# Mutating a minibinder against protein regulator of cytokinesis 1

The target is protein regulator of cytokinesis 1.

Target sequence: MSEHMVQSRTKNMDALQAECRRLEQLKIKNMRNVVEAIRAEVALLWERCFYSLEQRQAFTPYYGDDYTEEMLNLHQEELRSLKKHYEDHRELFEGVTRWQDSWTLFLQLEKKATDPSRFNNRGGNLLKEEKQRAELQKSLPKLEKSLKTQIDLWEEEQYREFLVNGQRFLQYVQEQWEVLRLEKEREKNERVR

Starting binder sequence: MSDSDDETEEFRRQYLFLFDQLQAKLREIQEAEKNGDDYDIEPLQNLKAKVEQFAEEYDKRFG

Computed backbone of the complex, before any changes:
Amino acid sequence: MSEHMVQSRTKNMDALQAECRRLEQLKIKNMRNVVEAIRAEVALLWERCFYSLEQRQAFTPYYGDDYTEEMLNLHQEELRSLKKHYEDHRELFEGVTRWQDSWTLFLQLEKKATDPSRFNNRGGNLLKEEKQRAELQKSLPKLEKSLKTQIDLWEEEQYREFLVNGQRFLQYVQEQWEVLRLEKEREKNERVR
Amino acid sequence: MSDSDDETEEFRRQYLFLFDQLQAKLREIQEAEKNGDDYDIEPLQNLKAKVEQFAEEYDKRFG
Repeated sequence: MSEHMVQSRTKNMDALQAECRRLEQLKIKNMRNVVEAIRAEVALLWERCFYSLEQRQAFTPYYGDDYTEEMLNLHQEELRSLKKHYEDHRELFEGVTRWQDSWTLFLQLEKKATDPSRFNNRGGNLLKEEKQRAELQKSLPKLEKSLKTQIDLWEEEQYREFLVNGQRFLQYVQEQWEVLRLEKEREKNERVR
Repeated sequence: MSDSDDETEEFRRQYLFLFDQLQAKLREIQEAEKNGDDYDIEPLQNLKAKVEQFAEEYDKRFG
């Protein structure tokens, strides 16, 4: 084989190998984009299912640096499992969200009711806010009772405790009401002085 | 799963399958070259073109 024929064949092989390496890098980029998109969805579901930091850290591939087909498969399986978990128990998770949102608003309205600067506001805002506060004070215990029923059934079915951010939810609810009660008692004692 | 998610997953599976075929053919040709055997580059060039088409379409749709 002539030296020119050998050089041409080697150059062609080198060119083909370079093209395949370029396509490999493009695949890695594309897989990275997919894995990162799945991670965003996983994080949203972790929030919706009230996963603690410990629960999130149990899925160690989330924190990995490689973007192989194996990593993609692991992330897809975790996402599928989380979607099923959320859908199977959607009413319970959405009920907890409603409690949290209602509780946050209730605390805000409770603080406004004791704030001396509240009297600087004009018009129907004070009346509207008091109606809203009173409605929440009645509705929160009803929601809590409904959630207790749902949680009891869930725990019986799943053979484990229902946790919100690593804590038993109904215990957290009781603690939140107790903190509020003590805060109001402390404020009342300060006014009597 | 939505129809859009199913279509995206199917497209990705085809892309990865074609890429695996590309790598397997490249290894085959590299081994033949190492051993001084005859080989045909046209199947590799065809796979390369298909993989590139899928990579470009992927970037256009989902990049």

The structures and binding effects described here, however plausible, are computed predictions and have not been measured.

Step 1. For the binder mutation L16M, the prediction is essentially no change from the running best, which is the starting design. Binder L16, in helix 1, lies against target K27, M31 and E69. Methionine keeps the contacts with K27 and M31 but leaves E69, and binder R12 loses touch with target M31. A flexible hydrophobic side chain of similar size appears to be an adequate substitute for leucine here. It offers no advantage, so L16 stays.

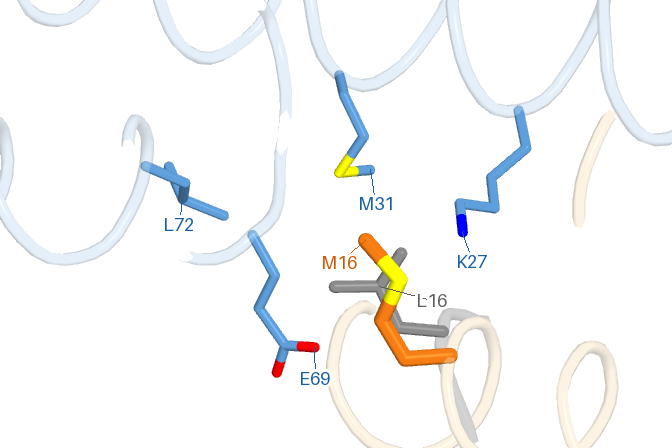
Binder mutation L16M, with the old side chain in gray, the new one in orange, and target K27, M31, E69 and L72 in blue. In every panel, a dashed line is a polar contact in that particular model; the text counts only contacts that most of the models share.

Step 2. With F19V, the binder is predicted to bind the target far less avidly. Binder F19, in helix 1, rests its ring against target L23, E24 and K27, whereas the valine variant cannot be placed on the target with confidence. Glutamate and lysine have hydrocarbon stems beneath their charged tips, and these can join a leucine to form a nonpolar surface. Valine is probably too short to cover it. F19 is retained.

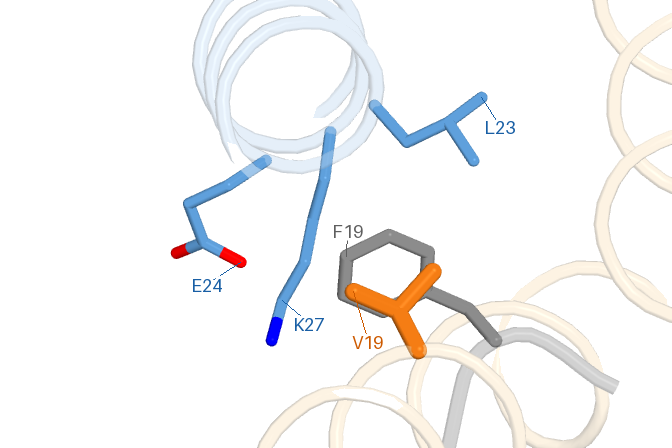
Binder mutation F19V beside target L23, E24 and K27.

Step 3. The Y58L mutant looks, in the prediction, about level with the running best. Binder Y58, in helix 2, touches target N30 and V34, while leucine reaches only N30. Elsewhere, binder F62 gains target A37, but binder R12 loses target M31, and binder Y15 and L16 lose target K27. Like charges also draw together, binder D5 near target E41 and binder K48 near target R22. These shifts have little net effect, which suggests that the tyrosine ring is dispensable. The mutation is not carried forward.

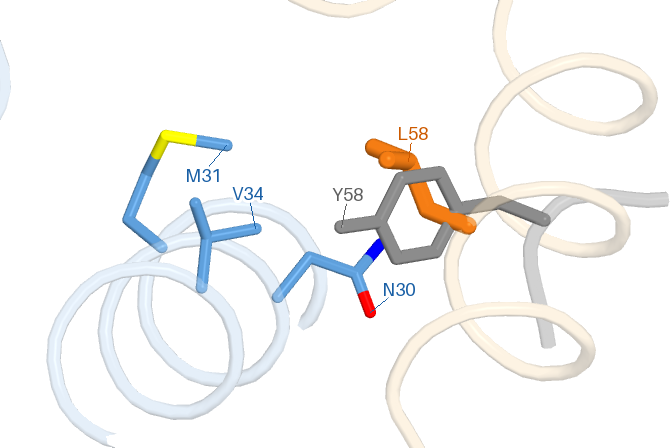
Binder mutation Y58L beside target N30, M31 and V34.

Step 4. When it comes to F19W, predicted binding stays about where it was. Tryptophan covers target L23, E24 and K27 just as phenylalanine does, although binder Y15 and L16 lose contact with target K27, and binder V51 with target L23. Set beside the valine result, this suggests that the site needs a broad hydrophobic side chain and accepts either ring. The running best keeps F19.

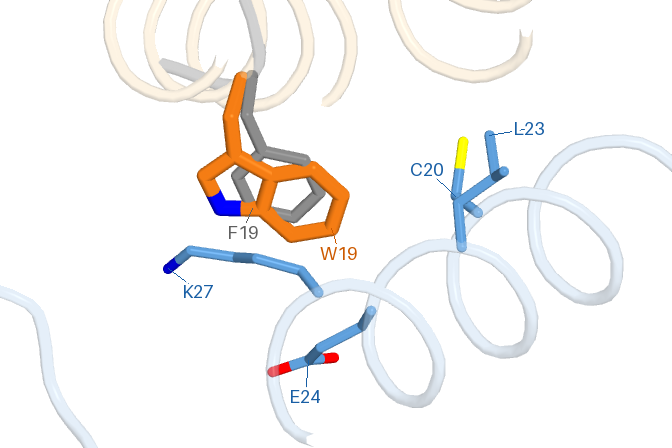
Binder mutation F19W with target C20, L23, E24 and K27.

Step 5. If the binder takes on L44V, its engagement with the target is predicted to be enhanced. Position 44, in helix 2, touches target L16 with either side chain, and the contacts that change belong to its neighbors. Binder L26 and K48 now reach target L16 as well, and binder I41 reaches target N12, while the more distant binder Y15 loses its packing against target N30 and M31. The shorter valine may let this end of the binder settle more closely around the target leucine. L44V is carried forward in the new running best.

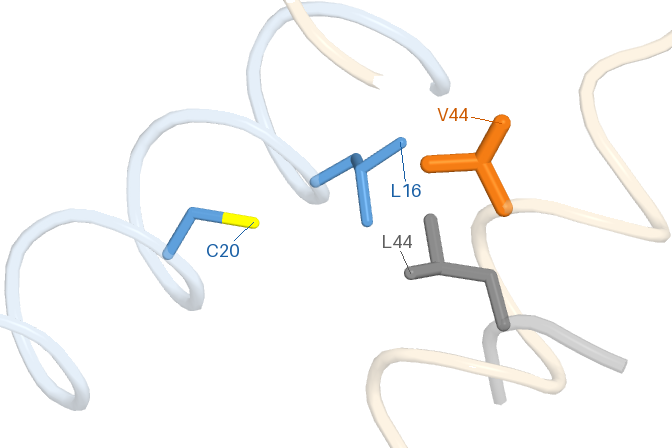
Binder mutation L44V beside target L16 and C20.

Step 6. The D59M variant is expected to show binding on par with the running best. Binder D59, in helix 2, forms a salt bridge with target K29 in the starting design but has no consistent partner in the running best. Methionine lies against target L26 and N30, and binder Y58 gains target M31. The added contacts bring no clear benefit, for reasons the structure does not reveal, and D59 stays.

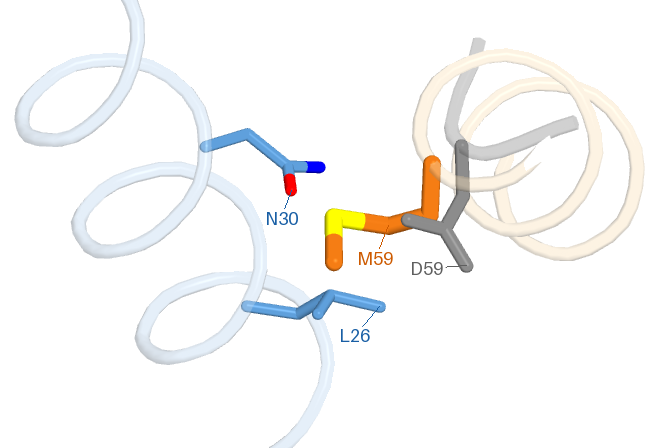
Binder mutation D59M with target L26 and N30.

Step 7. For L26E, the prediction is a regression from the running best. Binder L26, in helix 1, sits against target L16 and C20. Glutamate keeps only C20, and binder K48 loses its contact with target L23. The likely cost is twofold: hydrophobic packing is lost, and a carboxylate that prefers water is placed against a nonpolar patch. The mutation is set aside.

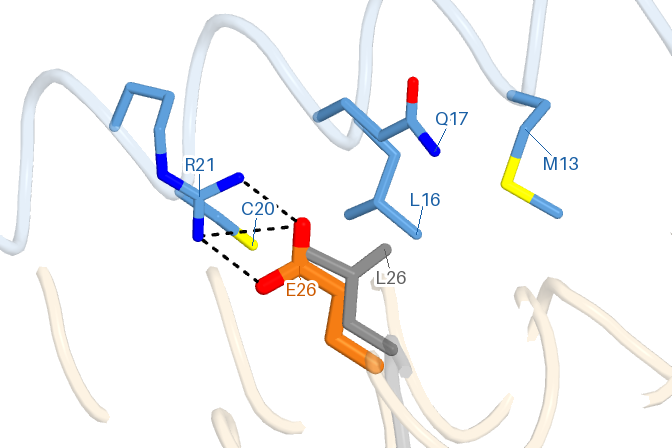
Binder mutation L26E among target M13, L16, Q17, C20 and R21.

Step 8. With E52R, the binder is predicted to bind the target much as before. Binder E52, in helix 2, forms a salt bridge with target R22 but lies near the like charge of target E19. Arginine reverses the arrangement, pairing with E19 and approaching R22, and both side chains touch target L23. Binder Y15 gains contact with target N30, and binder A55 a backbone hydrogen bond to it, while binder K48 loses target L23. Because the target presents both charges side by side, the reversal probably trades one attraction and repulsion for another. E52 stays.

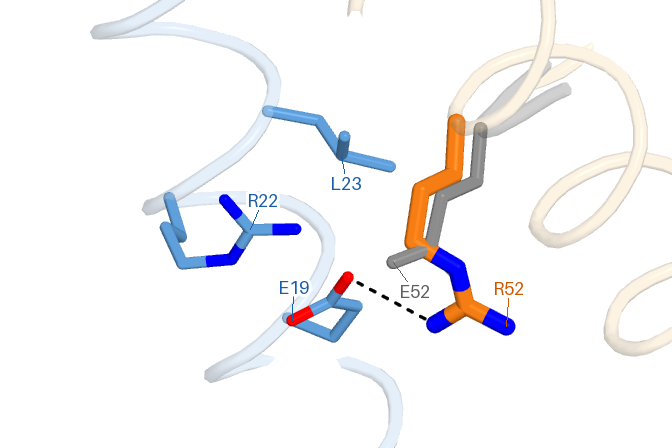
Binder mutation E52R beside target E19, R22 and L23.

Step 9. The I41S mutant looks, as modelled, like a large setback. Binder I41, in helix 2, nestles against target N12 and L16, but the serine variant yields no reliable bound arrangement. Serine is small and polar, so it presumably cannot supply the hydrophobic cover that isoleucine gives the target leucine. I41 is retained.

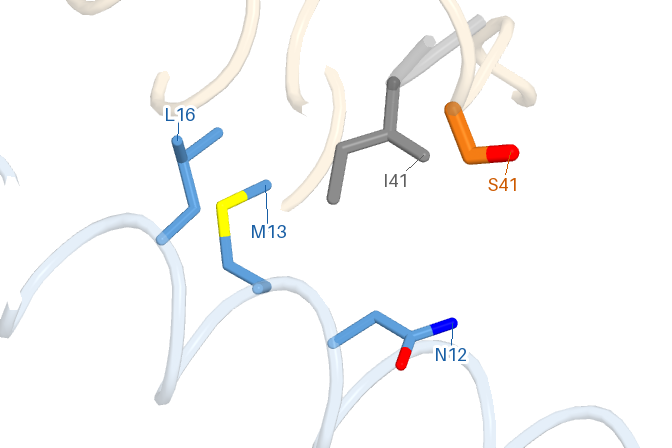
Binder mutation I41S, laid onto the earlier design's pose, with target N12, M13 and L16.

Step 10. As for E33D, computed binding remains about the same. In the running best, binder E33 of helix 1 only grazes target R9, T10 and M13. Aspartate forms a salt bridge with R9 and rests against M13. Glutamate makes those same contacts in the starting design, so the two acids may simply be interchangeable here. The mutation is not adopted.

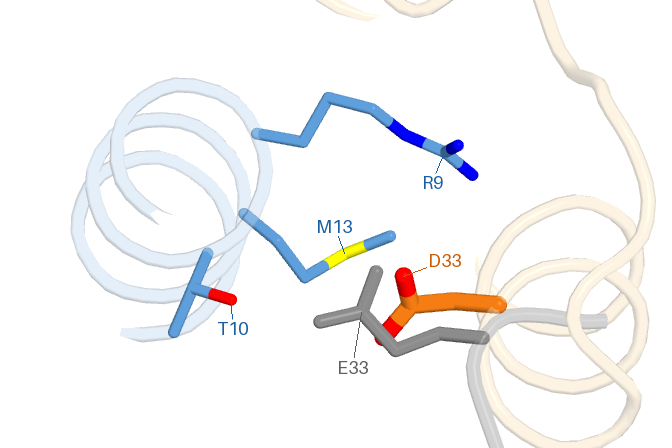
Binder mutation E33D beside target R9, T10 and M13.

Step 11. If the binder takes on F19E, its engagement with the target is expected to be severely impaired. The ring that spans target L23, E24 and K27 is gone, and the prediction settles on no trustworthy placement for the variant. Glutamate could in principle pair with target K27, but it would also face the like charge of E24 and cover L23 poorly. Together with valine and tryptophan, it points to a need for a large hydrophobic face. F19 remains in place.

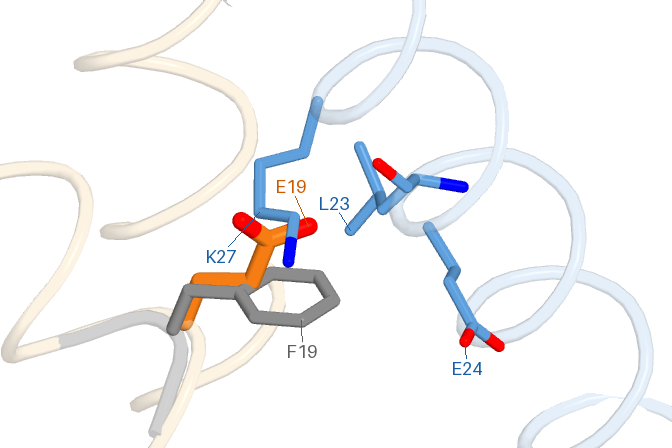
Binder mutation F19E, superposed on the earlier design's pose, with target L23, E24 and K27.

Step 12. The D38N variant is predicted to bind about as well as the running best. Binder D38, in the loop between the helices, brushes target M1 and R9, and asparagine brushes only R9. Removing the negative charge has little effect despite the nearby arginine, probably because the contact is so marginal. D38 stays.

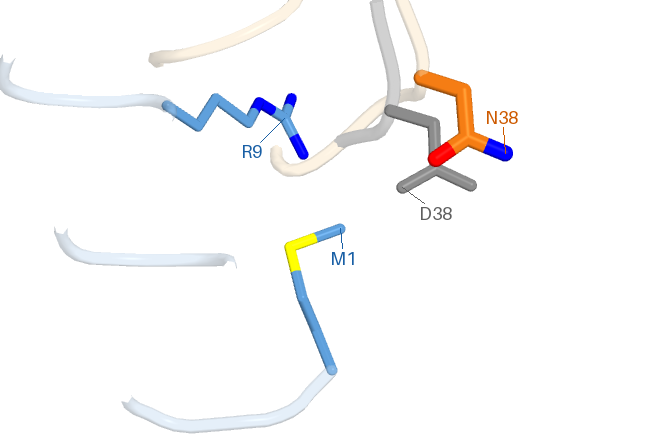
Binder mutation D38N with target M1 and R9.

Step 13. For I41Q, the prediction is a steep regression from the running best. Where binder I41 meets target N12 and L16, no contacts can be assigned to glutamine, because the variant's position on the target is uncertain. Glutamine is much larger than serine and also fares badly, so size alone is an unlikely explanation. The position appears to need nonpolar character, perhaps along with the branched shape of isoleucine, which is kept.

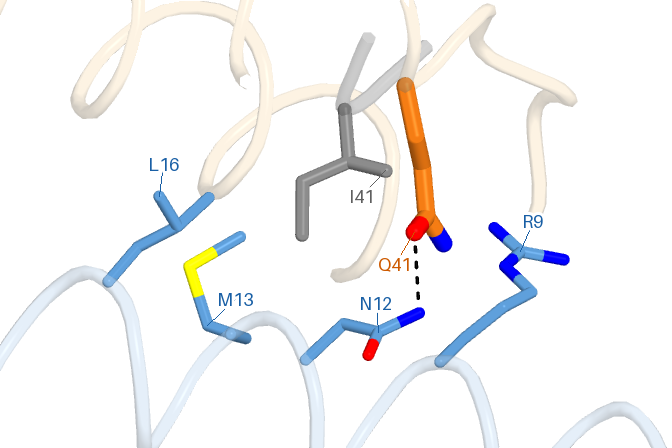
Binder mutation I41Q with target R9, N12, M13 and L16.

Step 14. With L16E, the binder is expected to bind the target less avidly. Binder L16 lies against target K27, M31 and E69. Glutamate gains a salt bridge with K27, but it gives up M31 and brings its charge close to that of E69. Since methionine keeps the M31 contact and is tolerated, the salt bridge seems too little to offset the lost hydrophobic packing and the added repulsion. The binder keeps L16.

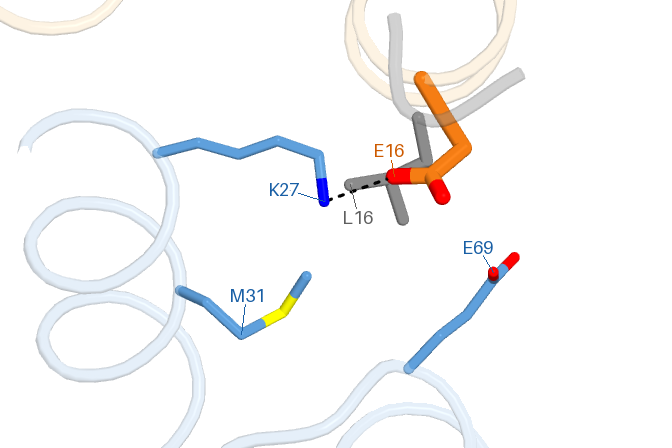
Binder mutation L16E beside target K27, M31 and E69.

Step 15. The D37Q mutant looks, by computation, much like the running best. Binder D37 lies in the loop and makes only glancing contact with target R9, as does glutamine. As at position 38, the side chain seems too peripheral for its charge to matter. D37 stays.

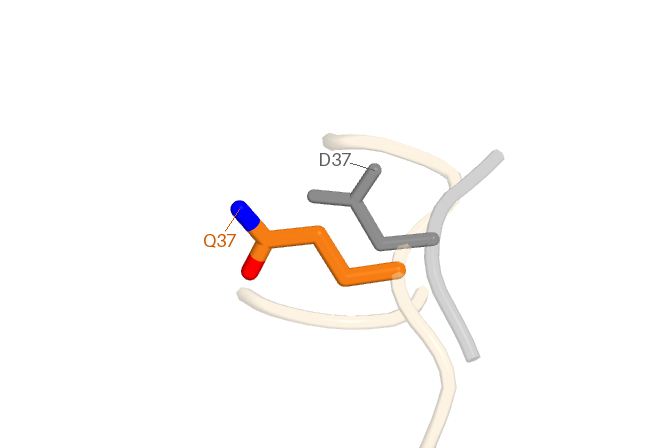
Binder mutation D37Q, with no target residue near enough to be drawn.

Step 16. When it comes to R12K, predicted binding gets better. Binder R12, in helix 1, leans on target M31 and L72. Lysine keeps L72, leaves M31, and forms hydrogen bonds with target N73 and Q76. Nearby, binder S4 gains a hydrogen bond to target E41, while binder D5 gains one to target Q76 and comes to rest against target R80. In helix 2, binder Y58 loses target N30 and V34. The charge is unchanged, so the benefit probably comes from shape, with the slimmer lysine fitting its polar partners and letting the start of helix 1 approach the target. R12K is carried forward.

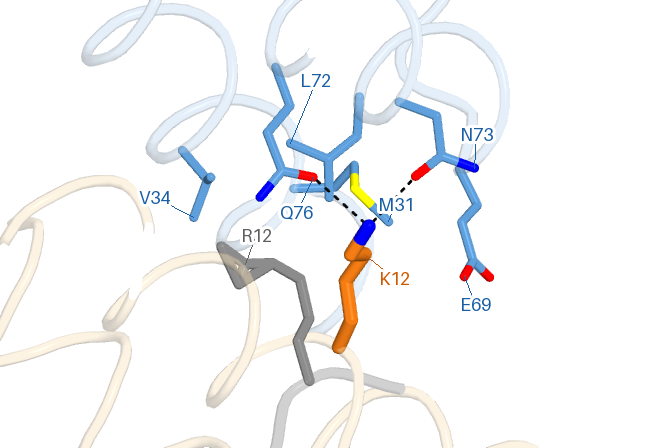
Binder mutation R12K among target M31, V34, E69, L72, N73 and Q76.

The best design overall carries L44V and R12K. It is predicted to be far better than the starting design, and its interface is modelled with confidence.

Final binder sequence: MSDSDDETEEFKRQYLFLFDQLQAKLREIQEAEKNGDDYDIEPVQNLKAKVEQFAEEYDKRFG

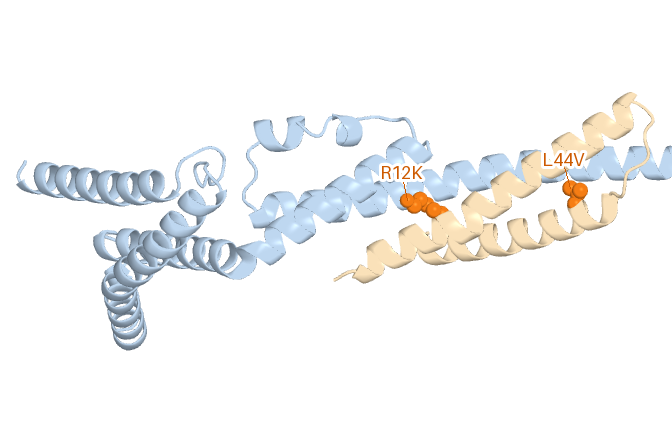
The whole final complex, with the target in pale blue, the binder in pale orange, and the side chains changed by R12K and L44V as orange spheres.

The predictions favor a binder that covers the nonpolar surface along the target helix running from N12 to M31. Binder positions 19 and 41 are the most sensitive of those tested. Position 19 does well with a large aromatic side chain, phenylalanine or tryptophan, over target L23, E24 and K27, and position 41 with isoleucine against target N12 and L16. In support, the predictions favor leucine at binder position 26, facing target L16 and C20, and leucine or methionine at binder position 16, facing target K27 and M31.

Around these anchors, the predicted gains come from keeping the chemistry and trimming the side chain. Valine is preferred to leucine at binder position 44, beside target L16, and lysine to arginine at binder position 12, where it reaches target N73 and Q76. Binder positions 33, 37, 38, 52, 58 and 59 each tolerate the one substitution tried, without clear gain. The changes to avoid, on these predictions, are a small or acidic side chain at binder position 19, a polar one at 41, and glutamate at 16 or 26, even where a salt bridge is on offer.